The target is the glycosyltransferase subfamily 4-like N-terminal domain-containing protein.

Target sequence: MKILVVYRTEKDFVGKFVKNIAESLKKQGHEVDLVSRNEDLNFETLSSSMEGLKGFILKINEKENYDIIYTQDWSIAMPLLIPSKVLFEKHYCLFHDIEPSSKSKIFQKIVGNMLGNKLLVKTKELKEKFPKAIPSKNGLEVLDLKK

Starting binder sequence: DILDDIFDLLKDAKEAAKVDGFKDLVRRLRSVTIETVYISEDLDDEEIAEFKRRFREEIIDDDDDDDDEEDEETFRRASATRKFLKKNFGLKSQ

Modelled complex:
């Protein structure tokens, strides 16, 4: 499959985990494009991401025609919640952990509930908060959701 | 401000609803957002009242009575859920 993986930054533990997801997908024979919002695209705020990140993903998908668009955490998924129809069908998201702040907790809840069974969750605590989500300790179960 | 960012999302959704095929998704987003705000432990009653006031002013379209009824029903259900949770489980956002 051809997979676009989009995440916030390479500079934290989540970024390292996401790089390992991308490497594991490549080792299974998938084509993987890995893009960081901060380092590759330089969209540092939520406001700039709502148009900039969405526009980028729409444009690159028109060219590459991904089978899966795999976002990491709520802030990357949020610009795609109001999608083209095509992006909605391809969009899956992995939540890595419970968000720490009041603002991020509210948005995580909104985004997670909108995603439903297109949401994957890394921890048991996230599964308890998002019962419709698919457990995915290693982030690789996204392959099982695409038929 | 949490509310400002929520309303940025809702305004994007309002514009997207003009495209055929997105109206149901946008209705779901509005419903989910109302319900999530009303059960949030991090928002107090004053913030929720302000959310409702702004939602009516900035999001509800005067020209679409069907949306008004659907949103008002969602507000009624969300308010009832919040009261139930406060009474039985002690919401700690206040």
């Amino acid at each position: 499959m051809k997979i676009l993986v989009v995440y916030r930054t390479e500079k934290d533990f989540v970024g390292k985990f996401v790089k390992n997801i991308a490497e594991s997908l490549k080792k299974q024979g998938h084509e993987v494009d890995l893009v960081s919002r901060n380092e590759d695209l330089n969209f540092e705020t939520l406001s700039s991401s709502m148009e900039g990140l969405k526009g980028f993903i729409l444009k690159i998908n028109e060219k590459e025609n991904y089978d899966i668009i795999y976002t990491q955490d709520w802030s990357i998924a949020m610009p795609l919640l109001i999608p083209s129809k095509v992006l909605f069908e391809k969009h899956y998201c992995l939540f890595h952990d419970i968000e720490p702040s009041s603002k991020s907790k509210i948005f995580q809840k909104i985004v997670g509930n909108m995603l439903g069974n297109k949401l994957l969750v890394k921890t048991k605590e996230l599964k308890e908060k998002f019962p419709k989500a698919i457990p995915s300790k290693n982030g690789l179960e996204v392959l099982d959701l695409k038929k | 401000d949490i509310l400002d960012d929520i309303f940025d999302l809702l305004k994007d959704a309002k514009e997207a609803a003009k495209v055929d095929g997105f109206k149901d998704l946008v209705r779901r987003l509005r419903s989910v957002t109302i319900e999530t705000v009303y059960i949030s432990e991090d928002l107090d009653d004053e913030e929720i009242a302000e959310f409702k006031r702004r939602f009516r002013e900035e999001i509800i379209d005067d020209d679409d009575d069907d949306d008004d009824e659907e949103d008002e029903e969602t507000f009624r259900r969300a308010s009832a859920t919040r009261k139930f949770l406060k009474k039985n489980f002690g919401l700690k956002s206040q």

Every structure and outcome here comes from computation, not from laboratory measurement.

## Candidate 1

Q: Binder I2 rests against target S102, K103 and I106, F22 against target P83, S84 and K85, and D42 against target S102. What follows from I to Q at position 2, F to Y at position 22 and D to Y at position 42?

A: This is a far poorer predicted binder, with no reliable placement on the target. Losing the nonpolar I2 may matter, but the three effects cannot be separated.

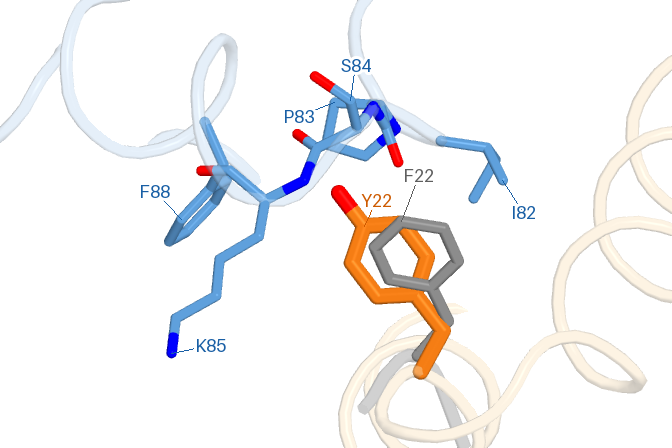
F to Y at position 22, overlaid on the earlier pose near target P83, S84 and K85, with the old side chain gray, the new one orange and target residues blue. Only one of the repeated predictions is pictured each time, with dashes for its possible hydrogen bonds; the text goes by what most predictions agree on, which may be fewer bonds.

## Candidate 2

Q: Binder D5 touches target F107 and forms a salt bridge with K103, L9 meets target M78, and R28 hydrogen-bonds to the backbone of target N113. What about D to F at position 5, L to T at position 9 and R to W at position 28?

A: The set is predicted to be severely damaging, and no dependable complex emerges. Two polar interactions and a nonpolar anchor are put at risk together.

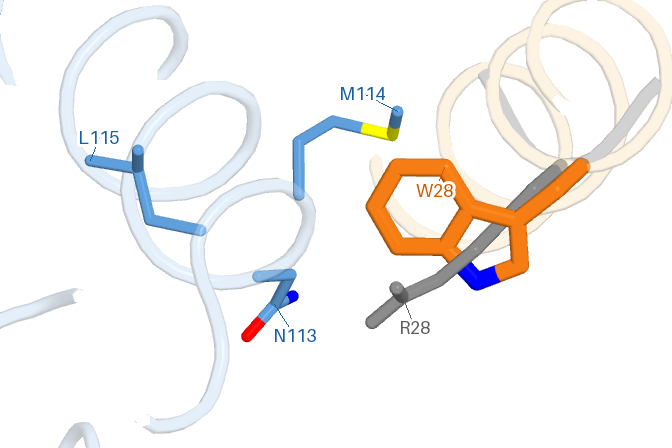
R to W at position 28, overlaid on the earlier pose beside target N113, M114 and L115.

## Candidate 3

Q: Binder D5 pairs with target K103, A16 lies against target I82, and D42 meets target S102. How do D to N at position 5, A to V at position 16 and D to L at position 42 fare?

A: They are expected to reduce affinity sharply. The binding geometry becomes uncertain, so crowding by valine is only one possible cause.

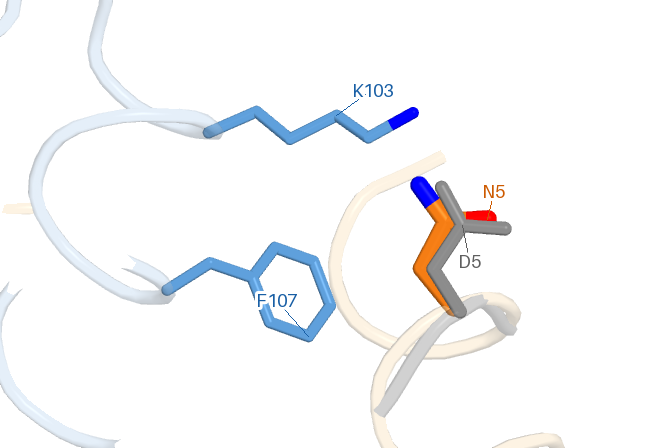
D to N at position 5, overlaid on the earlier pose near target K103 and F107.

## Candidate 4

Q: Binder D1 and S31 make no lasting contact, while the loop residue F22 lies along target P83 to K85. What comes of D to S at position 1, F to Q at position 22 and S to A at position 31?

A: The candidate is predicted to bind much more tightly, and it becomes the current lead. Q22 hydrogen-bonds to the backbone of target P83, and binder L9 gains target F107. An amide plausibly suits this loop's backbone better than a phenyl ring does. S1 and A31 stay off the interface, though either could contribute indirectly.

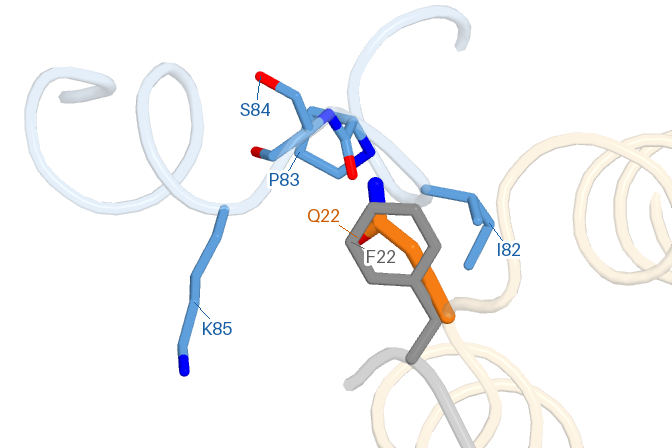
F to Q at position 22, beside target I82, P83, S84 and K85.

## Candidate 5

Q: Binder D5 pairs with target K103, D12 grazes target M50, and L25 in the second helix meets target F88. What happens with D to N at position 5, D to E at position 12 and L to F at position 25?

A: The combination is predicted to be very harmful. N5 loses the salt bridge, E12 reaches target I82, and F25 trades target F88 for L81, I82 and M114. Binder L9 and V32 also lose contacts, suggesting that the helices sit less well.

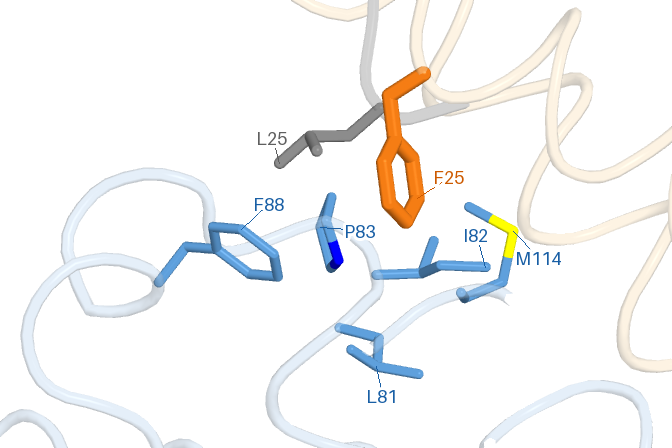
L to F at position 25, among target L81, I82, F88 and M114.

## Candidate 6

Q: Binder L43, in a loop, leans on target I106. What does L to F at position 43 do?

A: It makes a poorer predicted binder. F43 keeps target I106 and binder D42 joins it there, but binder T33 loses target I110. The larger ring may nudge the second helix out of place.

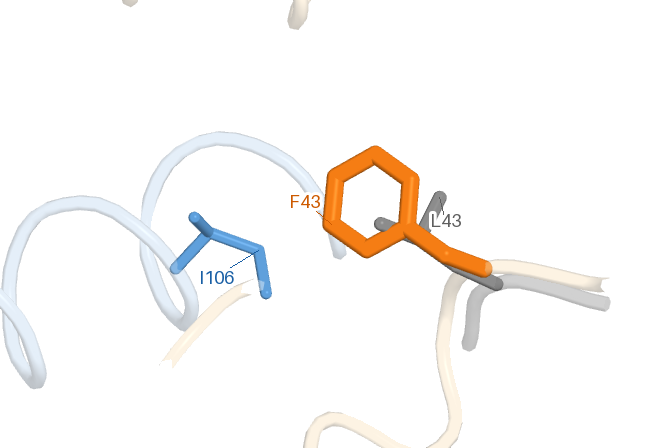
L to F at position 43, next to target I106.

## Candidate 7

Q: Binder L29 spans target I82 and M114. How does Y compare, in the mutation L to Y at position 29?

A: A large drop in affinity is expected, and the binder finds no convincing position. A rigid ring with a polar hydroxyl probably fits badly between these nonpolar side chains.

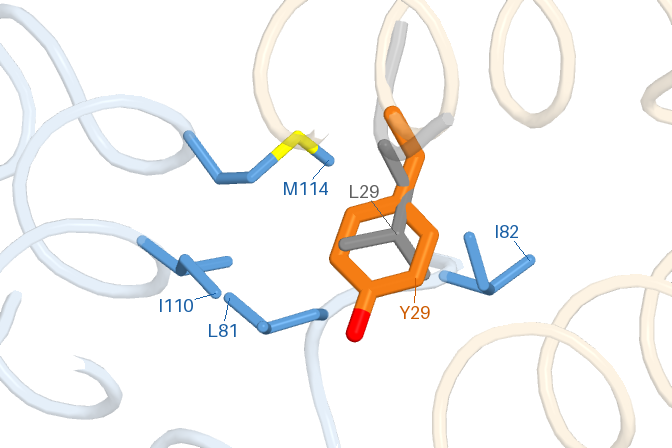
L to Y at position 29, among target L81, I82, I110 and M114.

## Candidate 8

Q: Binder L25 reaches target F88. What is the effect of L to V at position 25?

A: This candidate is predicted to bind more weakly. V25 touches target I82 instead of F88. Valine is shorter and less comfortable in a helix, and since phenylalanine also misses F88, leucine's shape seems to matter.

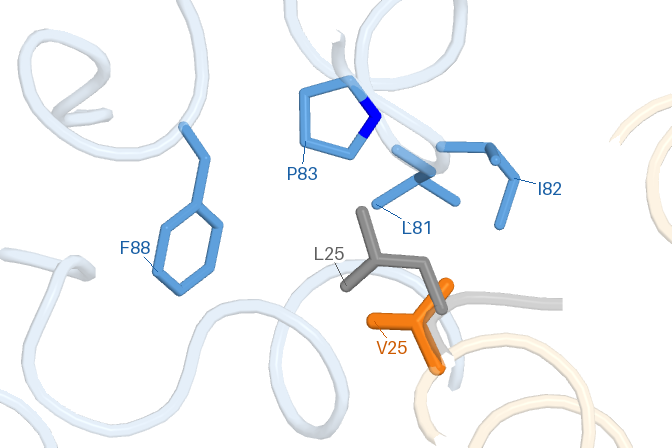
L to V at position 25, near target L81, I82, P83 and F88.

## Candidate 9

Q: Binder L9 covers target M78 and F107, T36 meets target K109 and I110, and D42 meets target S102. What about L to V at position 9, T to R at position 36 and D to Q at position 42?

A: Heavy damage is predicted, with no trustworthy arrangement of the chains. Arginine could repel target K109, and valine could fall short of leucine's partners, but neither is tested alone.

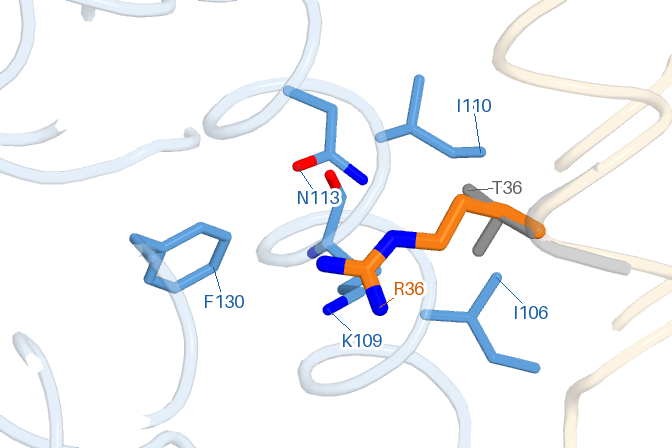
T to R at position 36, overlaid on the earlier pose near target K109, I110 and N113.

## Candidate 10

Q: Binder Q22 bonds to the backbone of target P83, T33 touches target I110, and S40 brushes target I106. Where do Q to R at position 22, T to K at position 33 and S to D at position 40 take the design?

A: To a much poorer predicted binder, whose placement is unresolved. Three new charges arrive beside nonpolar target residues, where shedding water would probably be costly.

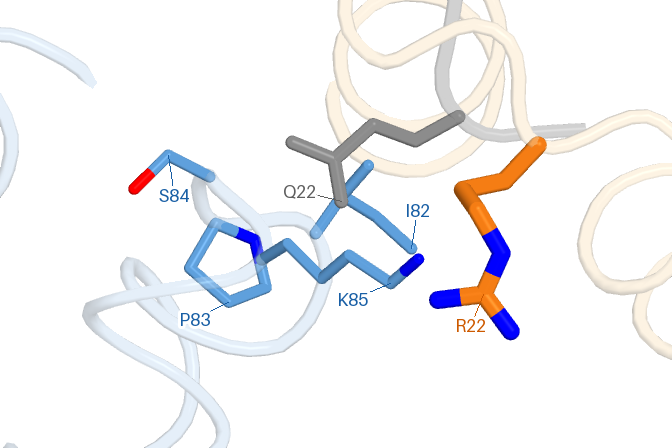
Q to R at position 22, overlaid on the earlier pose beside target P83, S84 and K85.

## Candidate 11

Q: Binder D20, late in the first helix, has no consistent partner on the target. What does D to Y at position 20 bring?

A: The mutation is predicted to be advantageous, and this candidate is now the current lead. Y20 reaches target L58, P83 and S84, although binder L29 loses target I82. The ring likely extends the interface over surface that aspartate leaves uncovered.

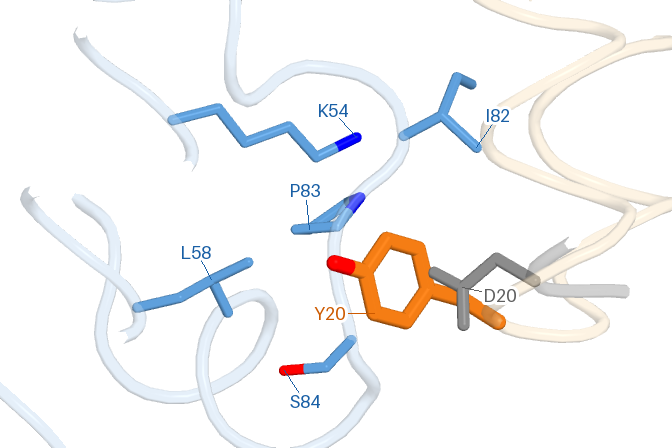
D to Y at position 20, with target K54, L58, P83 and S84.

## Candidate 12

Q: Binder V32 sits against target I110 and N113. What results from V to I at position 32?

A: The design is predicted to bind far more weakly. The binder shifts, placing I32 against target L81, I82 and M114, and binder Q22 and R28 lose their hydrogen bonds to the target backbone. The loss probably reflects that rearrangement more than the local fit of one extra carbon.

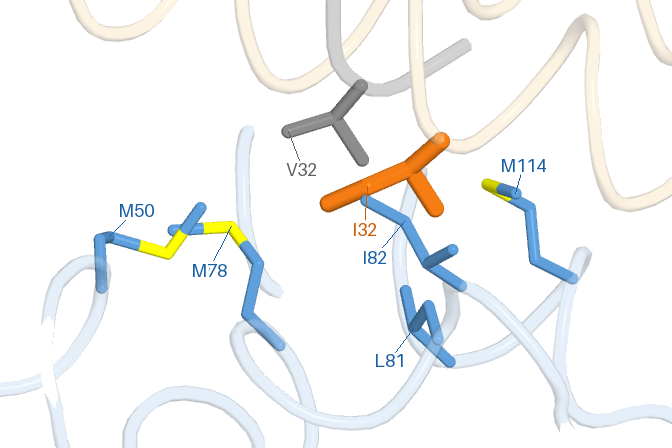
V to I at position 32, with the old binder overlaid on the new pose near target L81, I82 and M114.

## Candidate 13

Q: Binder A17 skims target I82, V32 meets target I110 and N113, and I39 has no regular contact. What about A to G at position 17, V to I at position 32 and I to T at position 39?

A: Together they are expected to enhance affinity, and all three pass into the current lead. I32 now keeps target I110 and N113 and adds M114, while binder L29 and S40 regain target I82 and I106. Evidently isoleucine depends on its setting. G17 or T39 may let the original pose hold, but their contacts do not show how.

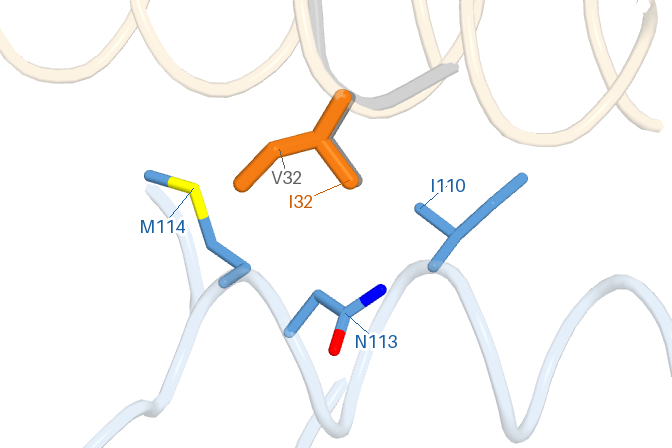
V to I at position 32, against target I110, N113 and M114.

## Candidate 14

Q: Binder G17 skims target I82, Y20 now covers target K54, P83 and S84, and Q22 bonds to target P83. How do G to A at position 17, Y to L at position 20 and Q to S at position 22 turn out?

A: They are predicted to be harmful. L20 loses target K54, and S22 loses the hydrogen bond. Both may simply be too short, though restoring alanine could also play a part.

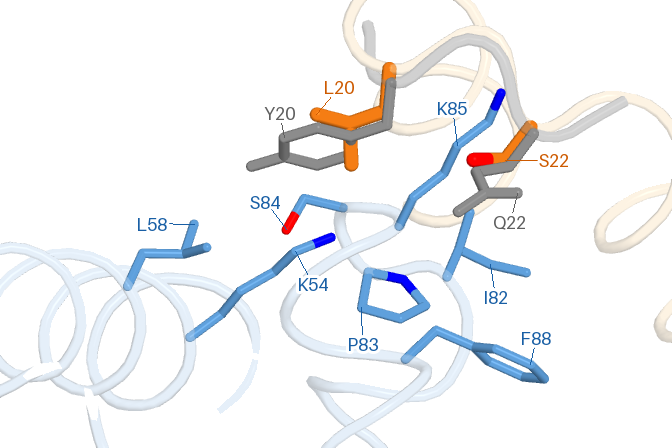
Y to L at position 20 and Q to S at position 22, near target K54, P83 and S84.

## Candidate 15

Q: Binder I2 touches target S102, K103 and I106, Q22 bonds to target P83, and L29 spans target I82 and M114. What follows from I to Y at position 2, Q to M at position 22 and L to M at position 29?

A: Much weaker binding is predicted. Y2 swaps target S102 for F107, M22 lies along the target loop without the hydrogen bond, and M29 moves from target I82 to L81. Binder A13 and A16 also leave I82, so contacts gained elsewhere apparently cannot make up for a disturbed center.

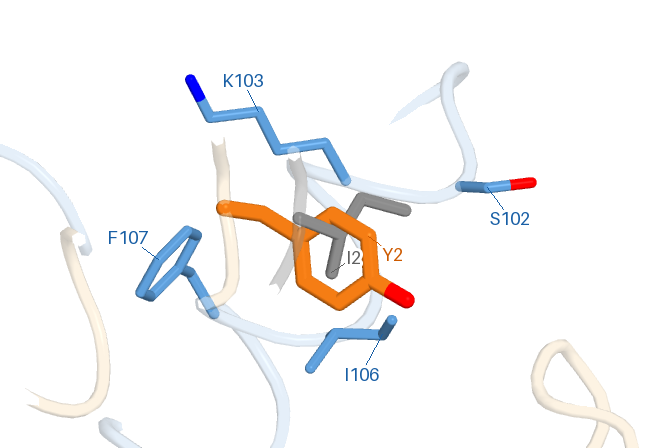
I to Y at position 2, beside target S102, K103, I106 and F107.

## Candidate 16

Q: Binder D5 touches target F107 and forms a salt bridge with K103. What does D to H at position 5 do by itself?

A: It is predicted to be tolerated, with about the same result, and the current lead stays. H5 keeps target F107 but gives up K103. The salt bridge therefore seems dispensable here, which cautions against blaming its loss for candidates 2, 3 and 5.

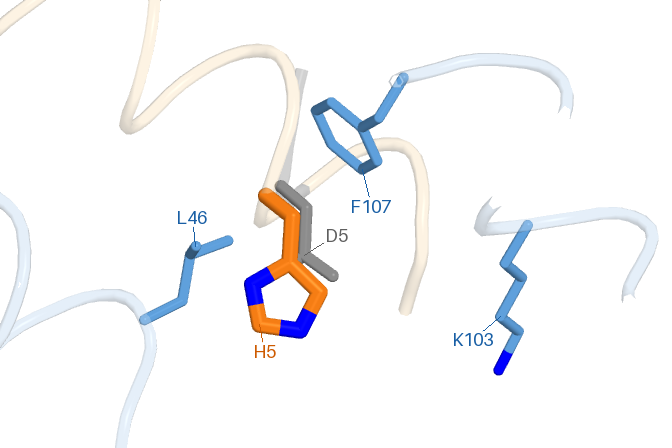
D to H at position 5, near target L46, K103 and F107.

## Candidate 17

Q: Binder I2 meets target S102, K103 and I106, Q22 bonds to target P83, and I32 meets target I110, N113 and M114. What about I to S at position 2, Q to I at position 22 and I to Y at position 32?

A: This is a markedly poorer predicted binder, with no credible docking. Lost nonpolar surface, a missing hydrogen-bond donor and excess bulk are all possible causes.

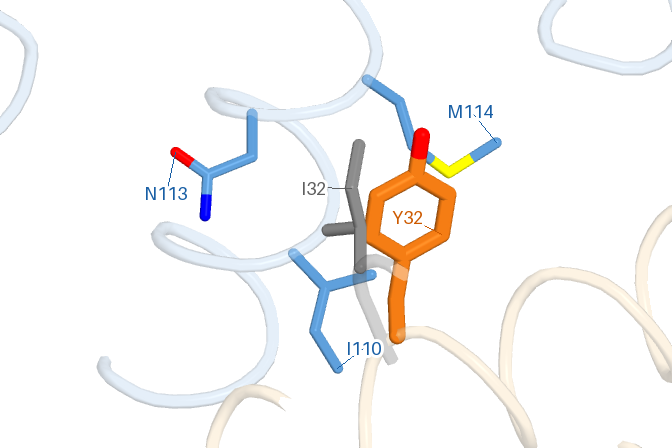
I to Y at position 32, overlaid on the earlier pose at target I110, N113 and M114.

## Candidate 18

Q: Binder D5 pairs with target K103, D12 touches target M50, and D42 hydrogen-bonds to target S102. What comes of D to E at position 5, D to S at position 12 and D to E at position 42?

A: The set is predicted to be harmless but no gain, so it is not kept. E5 preserves the salt bridge, and E42 keeps its hydrogen bond while adding target K105 and I106. S12 only brushes target M50, and binder S40 loses target I106. These small changes may offset each other.

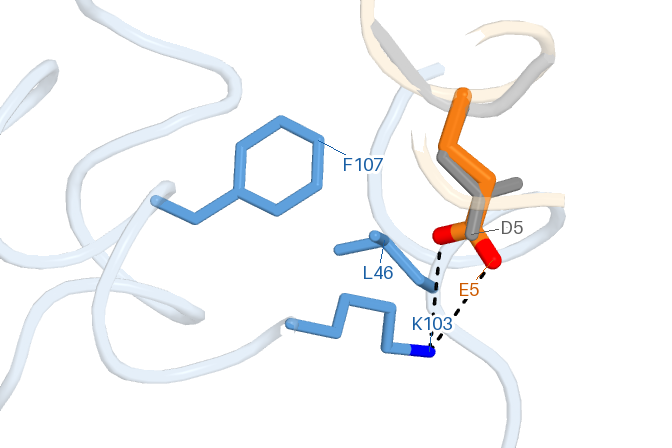
D to E at position 5, near target L46, K103 and F107.

## What this target wants

The best design overall is candidate 13, which accumulates the mutations of candidates 4, 11 and 13 and is a far better predicted binder than the start.

Final binder sequence: SILDDIFDLLKDAKEAGKVYGQKDLVRRLRAITIETVYTSEDLDDEEIAEFKRRFREEIIDDDDDDDDEEDEETFRRASATRKFLKKNFGLKSQ

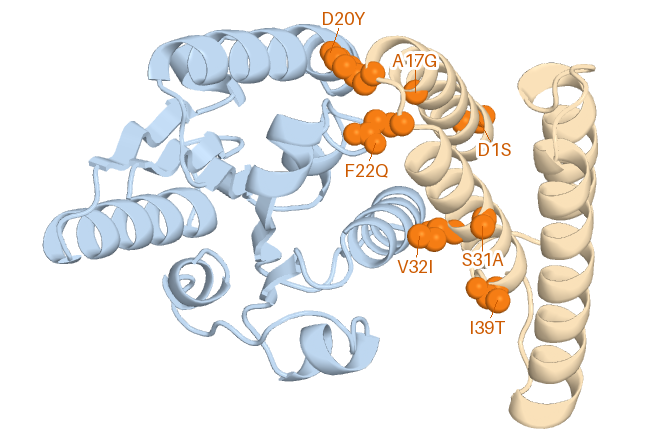
The final complex, with the target pale blue, the binder pale orange and side chains that differ from the start as orange spheres.

The predictions favor two helices laying mostly aliphatic side chains over a nonpolar target surface. Binder I2, I6 and L9 cover target I106, F107 and M78, while the small A13 and A16 sit against target I82. Single mutations support leucine at binder positions 25, 29 and 43, facing target F88, I82 with M114, and I106, respectively. Isoleucine at position 32 is favored only in the company of G17 and T39.

Near target P83, the predictions favor a tyrosine ring at binder position 20 and, less directly, a hydrogen-bonding glutamine at position 22. Binder position 5 accepts histidine in place of aspartate, and position 42 appears to accept either acid.

They disfavor aromatic rings at binder positions 29 and 43 and a shorter side chain at 25. On the weaker evidence of combined mutations, they also argue against shrinking positions 2 and 9 or adding charges at 33, 36 and 40.